# Swapping residues in a nanobody against Cas2

The target is the CRISPR-associated endoribonuclease Cas2.

Target sequence: MILISYDIQDDKLRTKFSKYIKRFGHRLQYSVYEIDNSERILDNIITDINNNFMDKFSEADSVLIIKLSKTCDVIRMGYAIHEESDIVIV

Starting nanobody, numbered sequentially along the chain: QLQLVESGGGLVQAGGSMRLSCAASGTSGIFSMGWHRQAPGKQRELVARIYRGEPYYDDSVKGRFTISRDNTKNTVYLQMNSLKVEDTAVYYCAAGDMIISGGIITLKLYWGQGTQVTVSS

Backbone model:
């Protein structure tokens, strides 16, 4: 499992980035997404960040990518962000 | 942490040539290097970028500018030929850095201080 977290100051750029990341996974909370653990998908995301987003980052902007082991525990506390996102389509 | 030092700017006549250099120092995994420019009263724009050995050029500089990178020195070069007055700008080196620590990958863009390029007619 891969987590992607980002801190992007410009509202328009942040919105574009969130729409892009949604193609590969689902949102855990604002600016934090869960992506399938695929090296090919991760490589494509890094390439797309470089080609389409990095040039527009300010010095305050960054992207954090965390590769989670299969044995990690993820604990969520608070309100559900999207209760309707529990629908699984096979 | 990552520091970028630009050199090679200055004054040149239209039709002339100039070479910019940018050396990166510090412990890092630089995956992308490039050049941006900002003319007075204009927004900063991408000039050229090299990523995994693949160059990209803005249409305004294609055929006139060449980007290259020496990975052993973490240095990027911009060879600028057939310079025009409209190429006058502050040129900024940029580097995309990938830091891997404890299974965490951080992507961050770093900027140099800029070097003035002035093309006179």
């Amino acid at each position: 499992m891969i987590l992607i977290s980002y801190d992007i100051q410009d509202d328009k750029l942040r919105t574009k980035f969130s729409k892009y990341i949604k193609r590969f996974g689902h949102r855990l909370q604002y600016s934090v997404y869960e992506i399938d653990n695929s090296e090919r998908i991760l490589d494509n995301i890094i390439t797309d960040i470089n080609n389409n987003f990095m040039d527009k980052f300010s010095e305050a902007d960054s992207v954090l990518i965390i590769k989670l082991s299969k044995t990690c525990d993820v604990i969520r506390m608070g309100y559900a962000i999207h209760e309707e996102s529990d629908i699984v389509i096979v | 942490q990552l520091q970028l030092v630009e050199s090679g700017g200055g004054l040149v006549q239209a039709g002339g040539s100039m070479r910019l250099s940018c050396a990166a120092s510090g412990t890092s995994g630089i995956f992308s290097m490039g050049w941006h420019r900002q003319a007075p009263g204009k927004q900063r724009e991408l000039v050229a970028r090299i990523y995994r050995g693949e160059p990209y050029y803005d249409d305004s500089v294609k055929g006139r500018f060449t980007i290259s990178r020496d990975n052993t020195k973490n240095t990027v070069y911009l060879q600028m030929n057939s310079l025009k007055v409209e190429d006058t700008a502050v040129y900024y080196c940029a580097a995309g850095d990938m830091i891997i620590s404890g299974g965490i990958i951080t992507l961050k863009l770093y900027w140099g201080q800029g070097t003035q390029v002035t093309v006179s007619s």

All structures and binding outcomes here are computed predictions, not measurements.

## Y51F

In the nanobody's CDR2 loop, Y51 hydrogen-bonds to Cas2's T47 and rests against T47 and N50 on a helix. What happens when phenylalanine replaces it?

Prediction: Computed binding is essentially unchanged, and the starting design remains the baseline. F51 loses the hydrogen bond but still touches both residues, suggesting that the ring matters more than the hydroxyl.

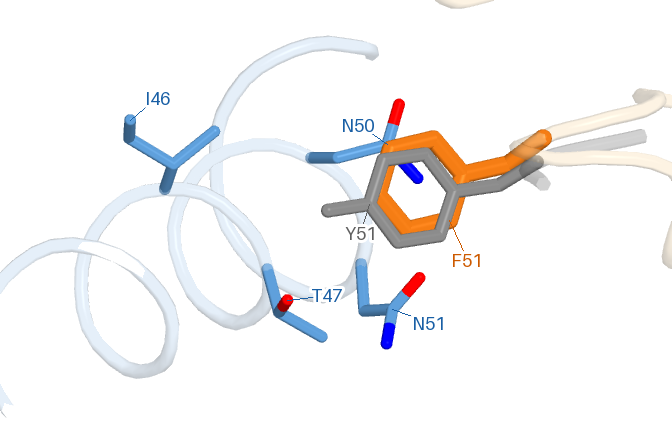
Y51F beside Cas2's T47 and N50, with the old side chain gray, the new one orange and target residues blue. In every panel, a dashed line is a polar contact in that particular model; the text counts only contacts that most of the models share.

## R49S

Also in CDR2, R49 forms a salt bridge with Cas2's D55. How does a small serine fare here?

Prediction: Computed binding goes down sharply. The candidate has no reliable placement on Cas2, but a likely cause is that serine lacks the reach and charge to pair with D55.

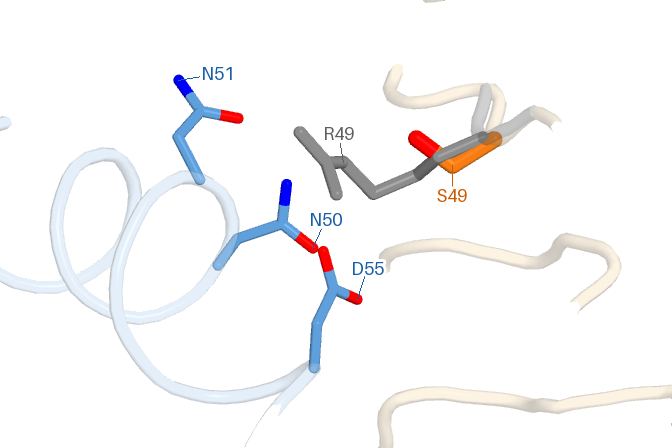
R49S, overlaid on the baseline's pose, near Cas2's N50, N51 and D55.

## Y51H

Can histidine take over from the nanobody's Y51 against Cas2's T47 and N50?

Prediction: The swap is predicted to impair binding severely. Its contacts are uncertain, though a smaller, more polar ring may cover the helix poorly.

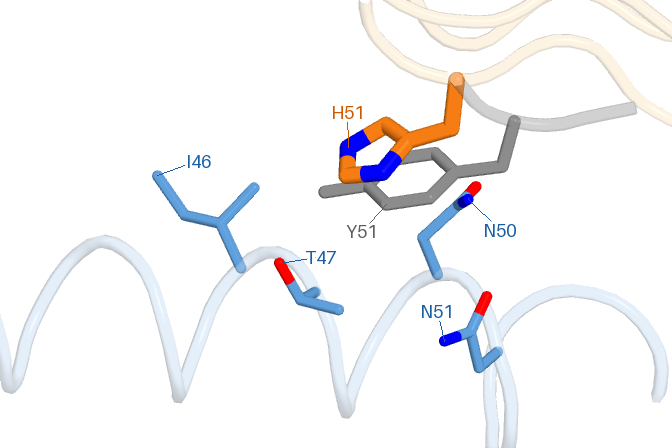
Y51H near Cas2's I46, T47, N50 and N51.

## R49T

Threonine now replaces the nanobody's R49, the partner of Cas2's D55. What does a branched polar side chain do?

Prediction: This candidate is far inferior by the score, with no dependable bound structure. Like serine, threonine is short and neutral, which again points to the missing salt bridge.

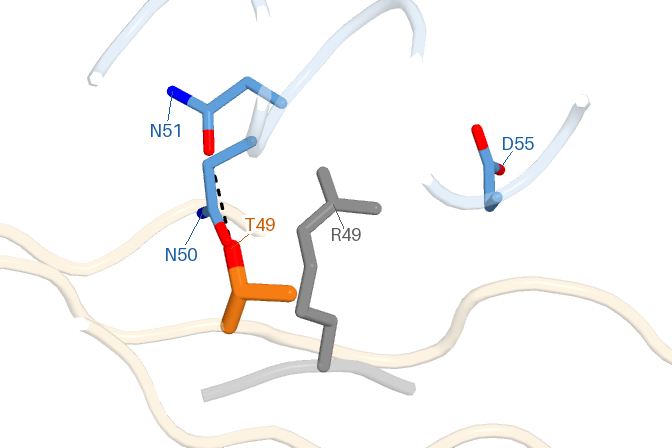
R49T near Cas2's N50, N51 and D55.

## Y51F and G96P

Y51F returns opposite Cas2's T47 and N50, while proline replaces G96, a CDR3 residue that grazes the target's M54. How does the pair do?

Prediction: Computed binding falls steeply, and the pose is unresolved. Y51F alone is tolerated on this baseline, so suspicion falls on the proline or the combination. Proline may restrict a backbone shape that CDR3 needs.

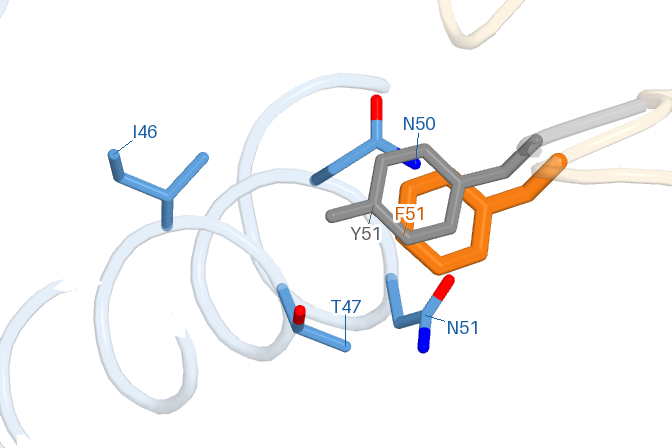
The Y51F swap beside Cas2's T47 and N50.

## L107F

CDR3's L107 nestles against Cas2's I49 and I65, and its backbone hydrogen-bonds to that of V63. What if it becomes phenylalanine?

Prediction: The swap is predicted to be highly damaging. No trustworthy pose emerges, but the ring may be too bulky for this hydrophobic spot between helix and strand.

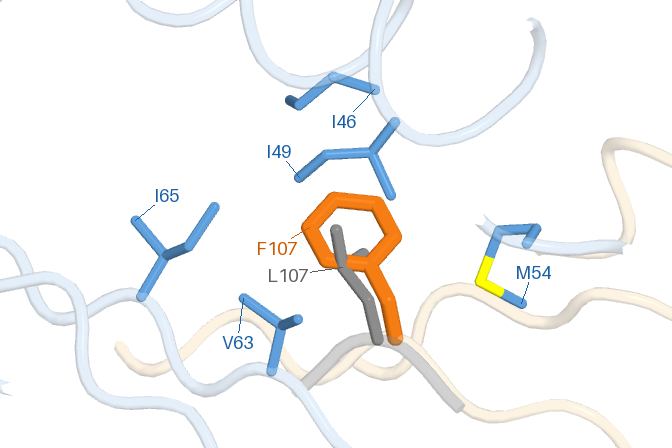
L107F among Cas2's I46, I49, M54, V63 and I65.

## Y51L

Leucine is hydrophobic but not aromatic. Can it stand in for the nanobody's Y51 against Cas2's T47 and N50?

Prediction: By the score, it is far inferior. The new contacts cannot be read reliably, but the contrast with phenylalanine suggests that this surface prefers a broad, flat side chain.

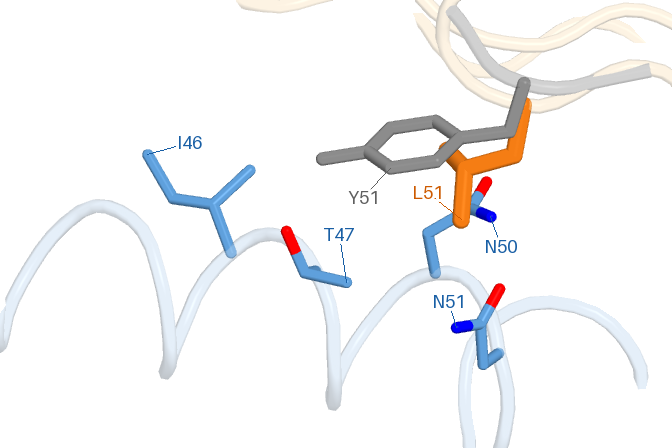
Y51L, overlaid on the baseline's pose, near Cas2's T47 and N50.

## F31L and Y51R

CDR1's F31 leans on Cas2's N50 and M54, while CDR2's Y51 covers T47 and N50. What follows when they become leucine and arginine, respectively?

Prediction: Computed binding goes down, and the nanobody's placement is uncertain. Losing both rings may loosen packing on the helix, though neither swap can be blamed separately.

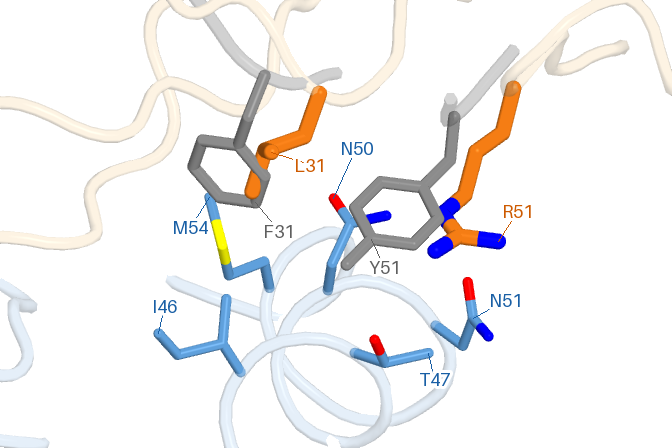
F31L and Y51R near Cas2's T47, N50 and M54.

## G103D

G103 in CDR3 only brushes I65, I66 and K67 on a Cas2 strand. What does aspartate do here?

Prediction: The swap is predicted to improve binding, and this candidate becomes the baseline. D103 lies against K67, and their backbones hydrogen-bond, although the nanobody's I105 loses its packing against Cas2's I65. Extended pairing along the strand may explain the gain. The opposite charges could also help, but no salt bridge appears.

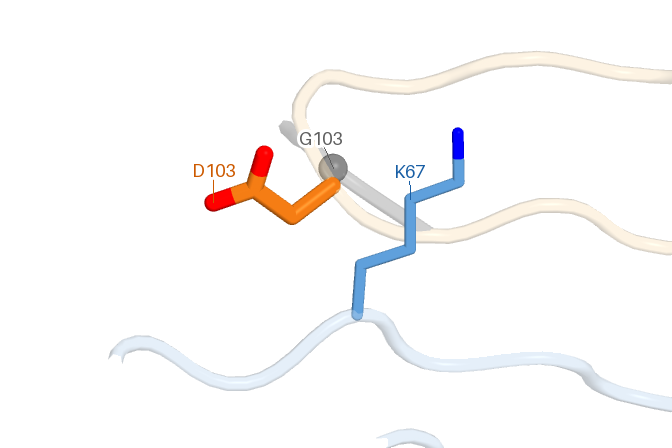
G103D beside Cas2's K67.

## Y51L on the G103D baseline

The nanobody's Y51 still meets Cas2's T47 and N50. How does leucine fare there with D103 in place?

Prediction: Computed binding again drops heavily, with no credible pose. The change in CDR3 apparently cannot make up for the lost ring.

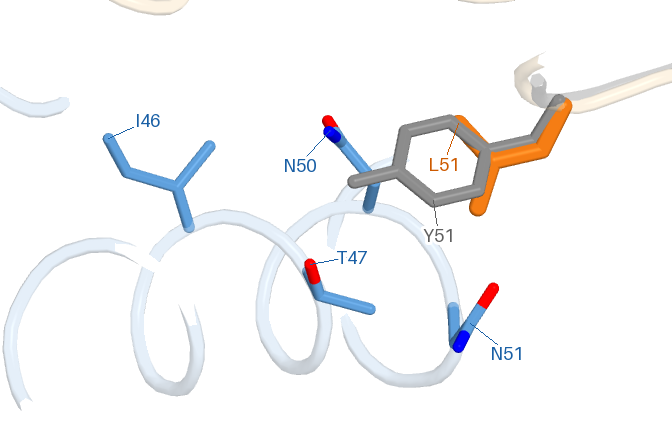
Y51L near Cas2's I46, T47, N50 and N51.

## Y51F and R52S

In CDR2, Y51 hydrogen-bonds to Cas2's T47, and R52 forms a salt bridge with its D43. What if they become phenylalanine and serine?

Prediction: The pair is predicted to impair binding greatly, and its contacts are unclear. Since Y51F is tolerated in the starting design, losing the D43 bridge is the likelier cause, but R52S is never tested alone.

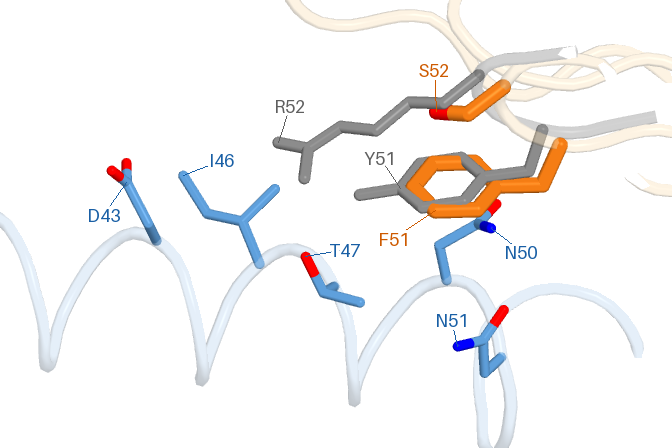
Y51F and R52S near Cas2's D43, T47 and N50.

## D97L and K108R

In CDR3, D97 has no consistent contact with Cas2, while K108 hydrogen-bonds to the backbone of the target's E59. How do leucine at 97 and arginine at 108 compare?

Prediction: Computed binding goes up, and both swaps join G103D in the baseline. L97 skims Cas2's M54, while R108 keeps the E59 bond and reaches S62. The nanobody's W111 also gains a backbone hydrogen bond to E59. Arginine's reach or the removal of an acid near an acidic surface could help, but their shares cannot be separated.

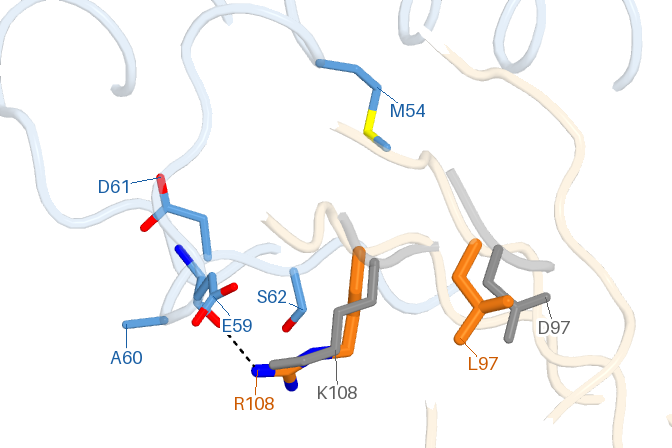
D97L and K108R near Cas2's M54, E59 and S62.

## L109K

CDR3's L109 sits against Cas2's M54, D55 and F57. What happens when a charged lysine takes its place?

Prediction: The candidate is far superior by the score and becomes the baseline. K109 stays against M54 and F57 and adds a salt bridge to D55, while the nanobody's L107 gains contact with M54. Lysine probably suits this mixed patch because its carbon chain packs while its tip pairs with the acid.

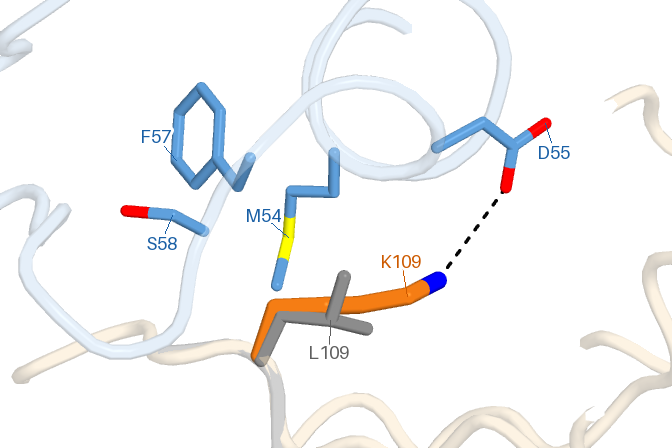
L109K beside Cas2's M54, D55 and F57.

## D103E

The nanobody's D103 touches Cas2's K67 and pairs with its backbone. Does the longer glutamate make a difference?

Prediction: Computed binding holds about level, so the baseline keeps D103. E103 makes the same contacts, as expected if the interaction depends little on the acid's length.

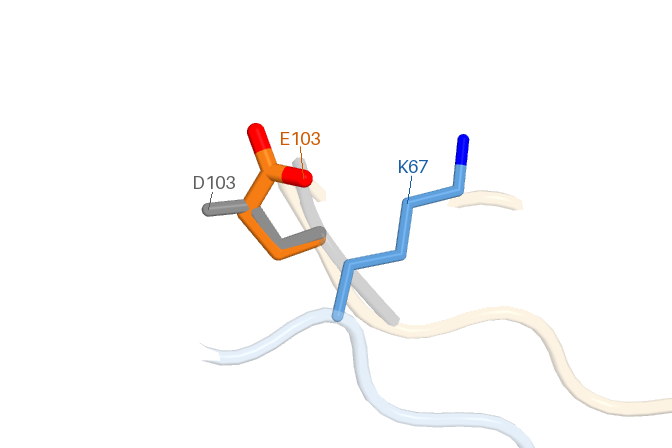
D103E beside Cas2's K67.

## F31I

CDR1's F31 contacts Cas2's N50 and M54. What does isoleucine do in its place?

Prediction: The swap is predicted to be tolerated, with no clear gain, and F31 stays. I31 touches N50 but not M54, so that contact seems dispensable on this baseline.

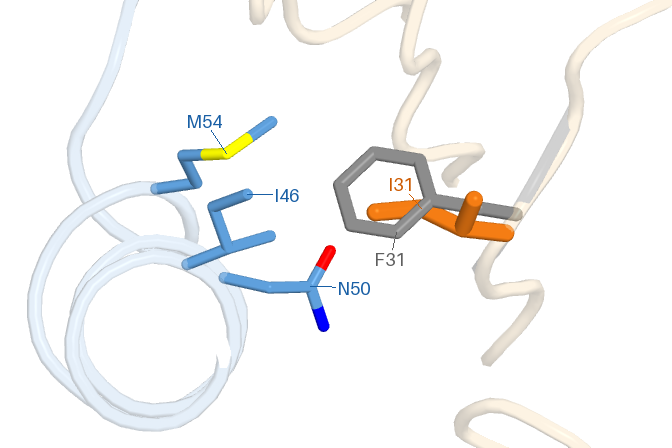
F31I near Cas2's I46, N50 and M54.

## R49S on the L109K baseline

The nanobody's R49 rests on Cas2's N51 and now shares D55 with CDR3's K109. How does serine at 49 fare in this setting?

Prediction: Computed binding goes down, so R49 stays. S49 makes no lasting contact with Cas2. The loss is milder than in the starting design, perhaps because K109 still engages D55, though other swaps have also accumulated.

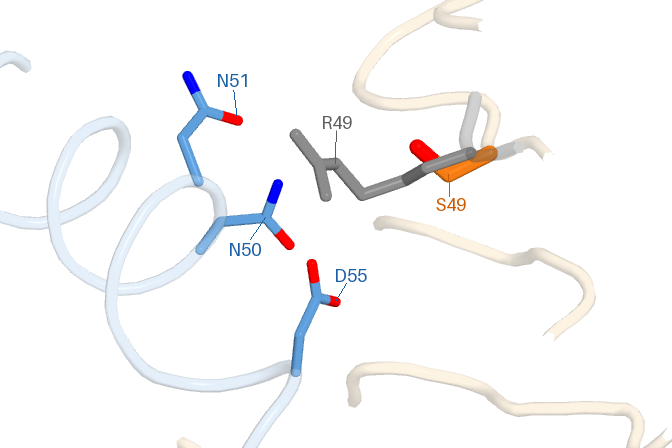
R49S near Cas2's N50, N51 and D55.

## K109N

The nanobody's K109 lies along Cas2's M54 and F57 and bridges to D55. Can neutral asparagine do that job?

Prediction: The swap is predicted to be very damaging, and K109 stays. N109 touches M54 and hydrogen-bonds to its backbone, which apparently cannot replace the salt bridge and the F57 contact.

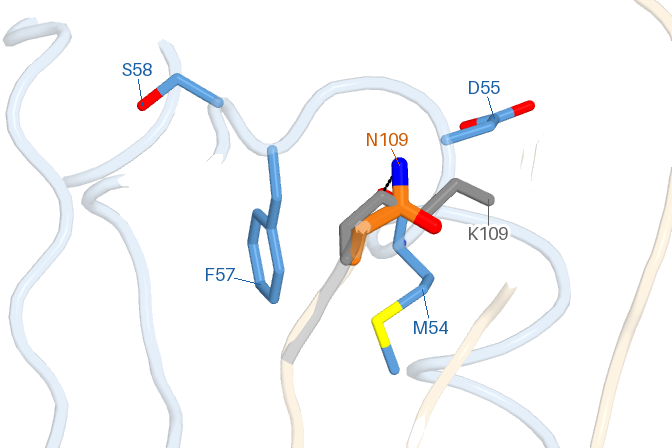
K109N beside Cas2's M54, D55 and F57.

## The design with D97L, G103D, K108R and L109K

The best design carries these four swaps and is predicted to bind far better than the starting nanobody, with a confidently modelled interface.

Final sequence: QLQLVESGGGLVQAGGSMRLSCAASGTSGIFSMGWHRQAPGKQRELVARIYRGEPYYDDSVKGRFTISRDNTKNTVYLQMNSLKVEDTAVYYCAAGLMIISGDIITLRKYWGQGTQVTVSS

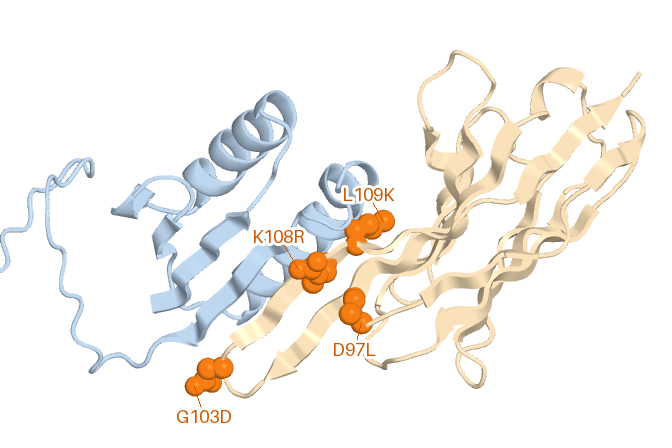
The final complex, with Cas2 pale blue, the nanobody pale orange and the swapped side chains as orange spheres.

## What Cas2 wants from a binder

Along Cas2's helical surface, the predictions favor long, positive side chains facing its acids: nanobody R49 and K109 for D55, and probably R52 for D43. Nanobody position 51 does best with tyrosine or phenylalanine against the target's T47 and N50, while position 31 accepts phenylalanine or isoleucine.

Along the strand, they favor backbone pairing from CDR3 positions 103, 105 and 107 to Cas2's K67, I65 and V63, with either acid at 103 and leucine at 107. The nanobody's L97 and R108 are supported only as a pair.

In the nanobody, the predictions argue against short neutral residues at 49 or 109, histidine or leucine at 51, and phenylalanine at 107. Proline at 96, serine at 52 and the F31L and Y51R combination also look risky, though that evidence comes only from paired swaps.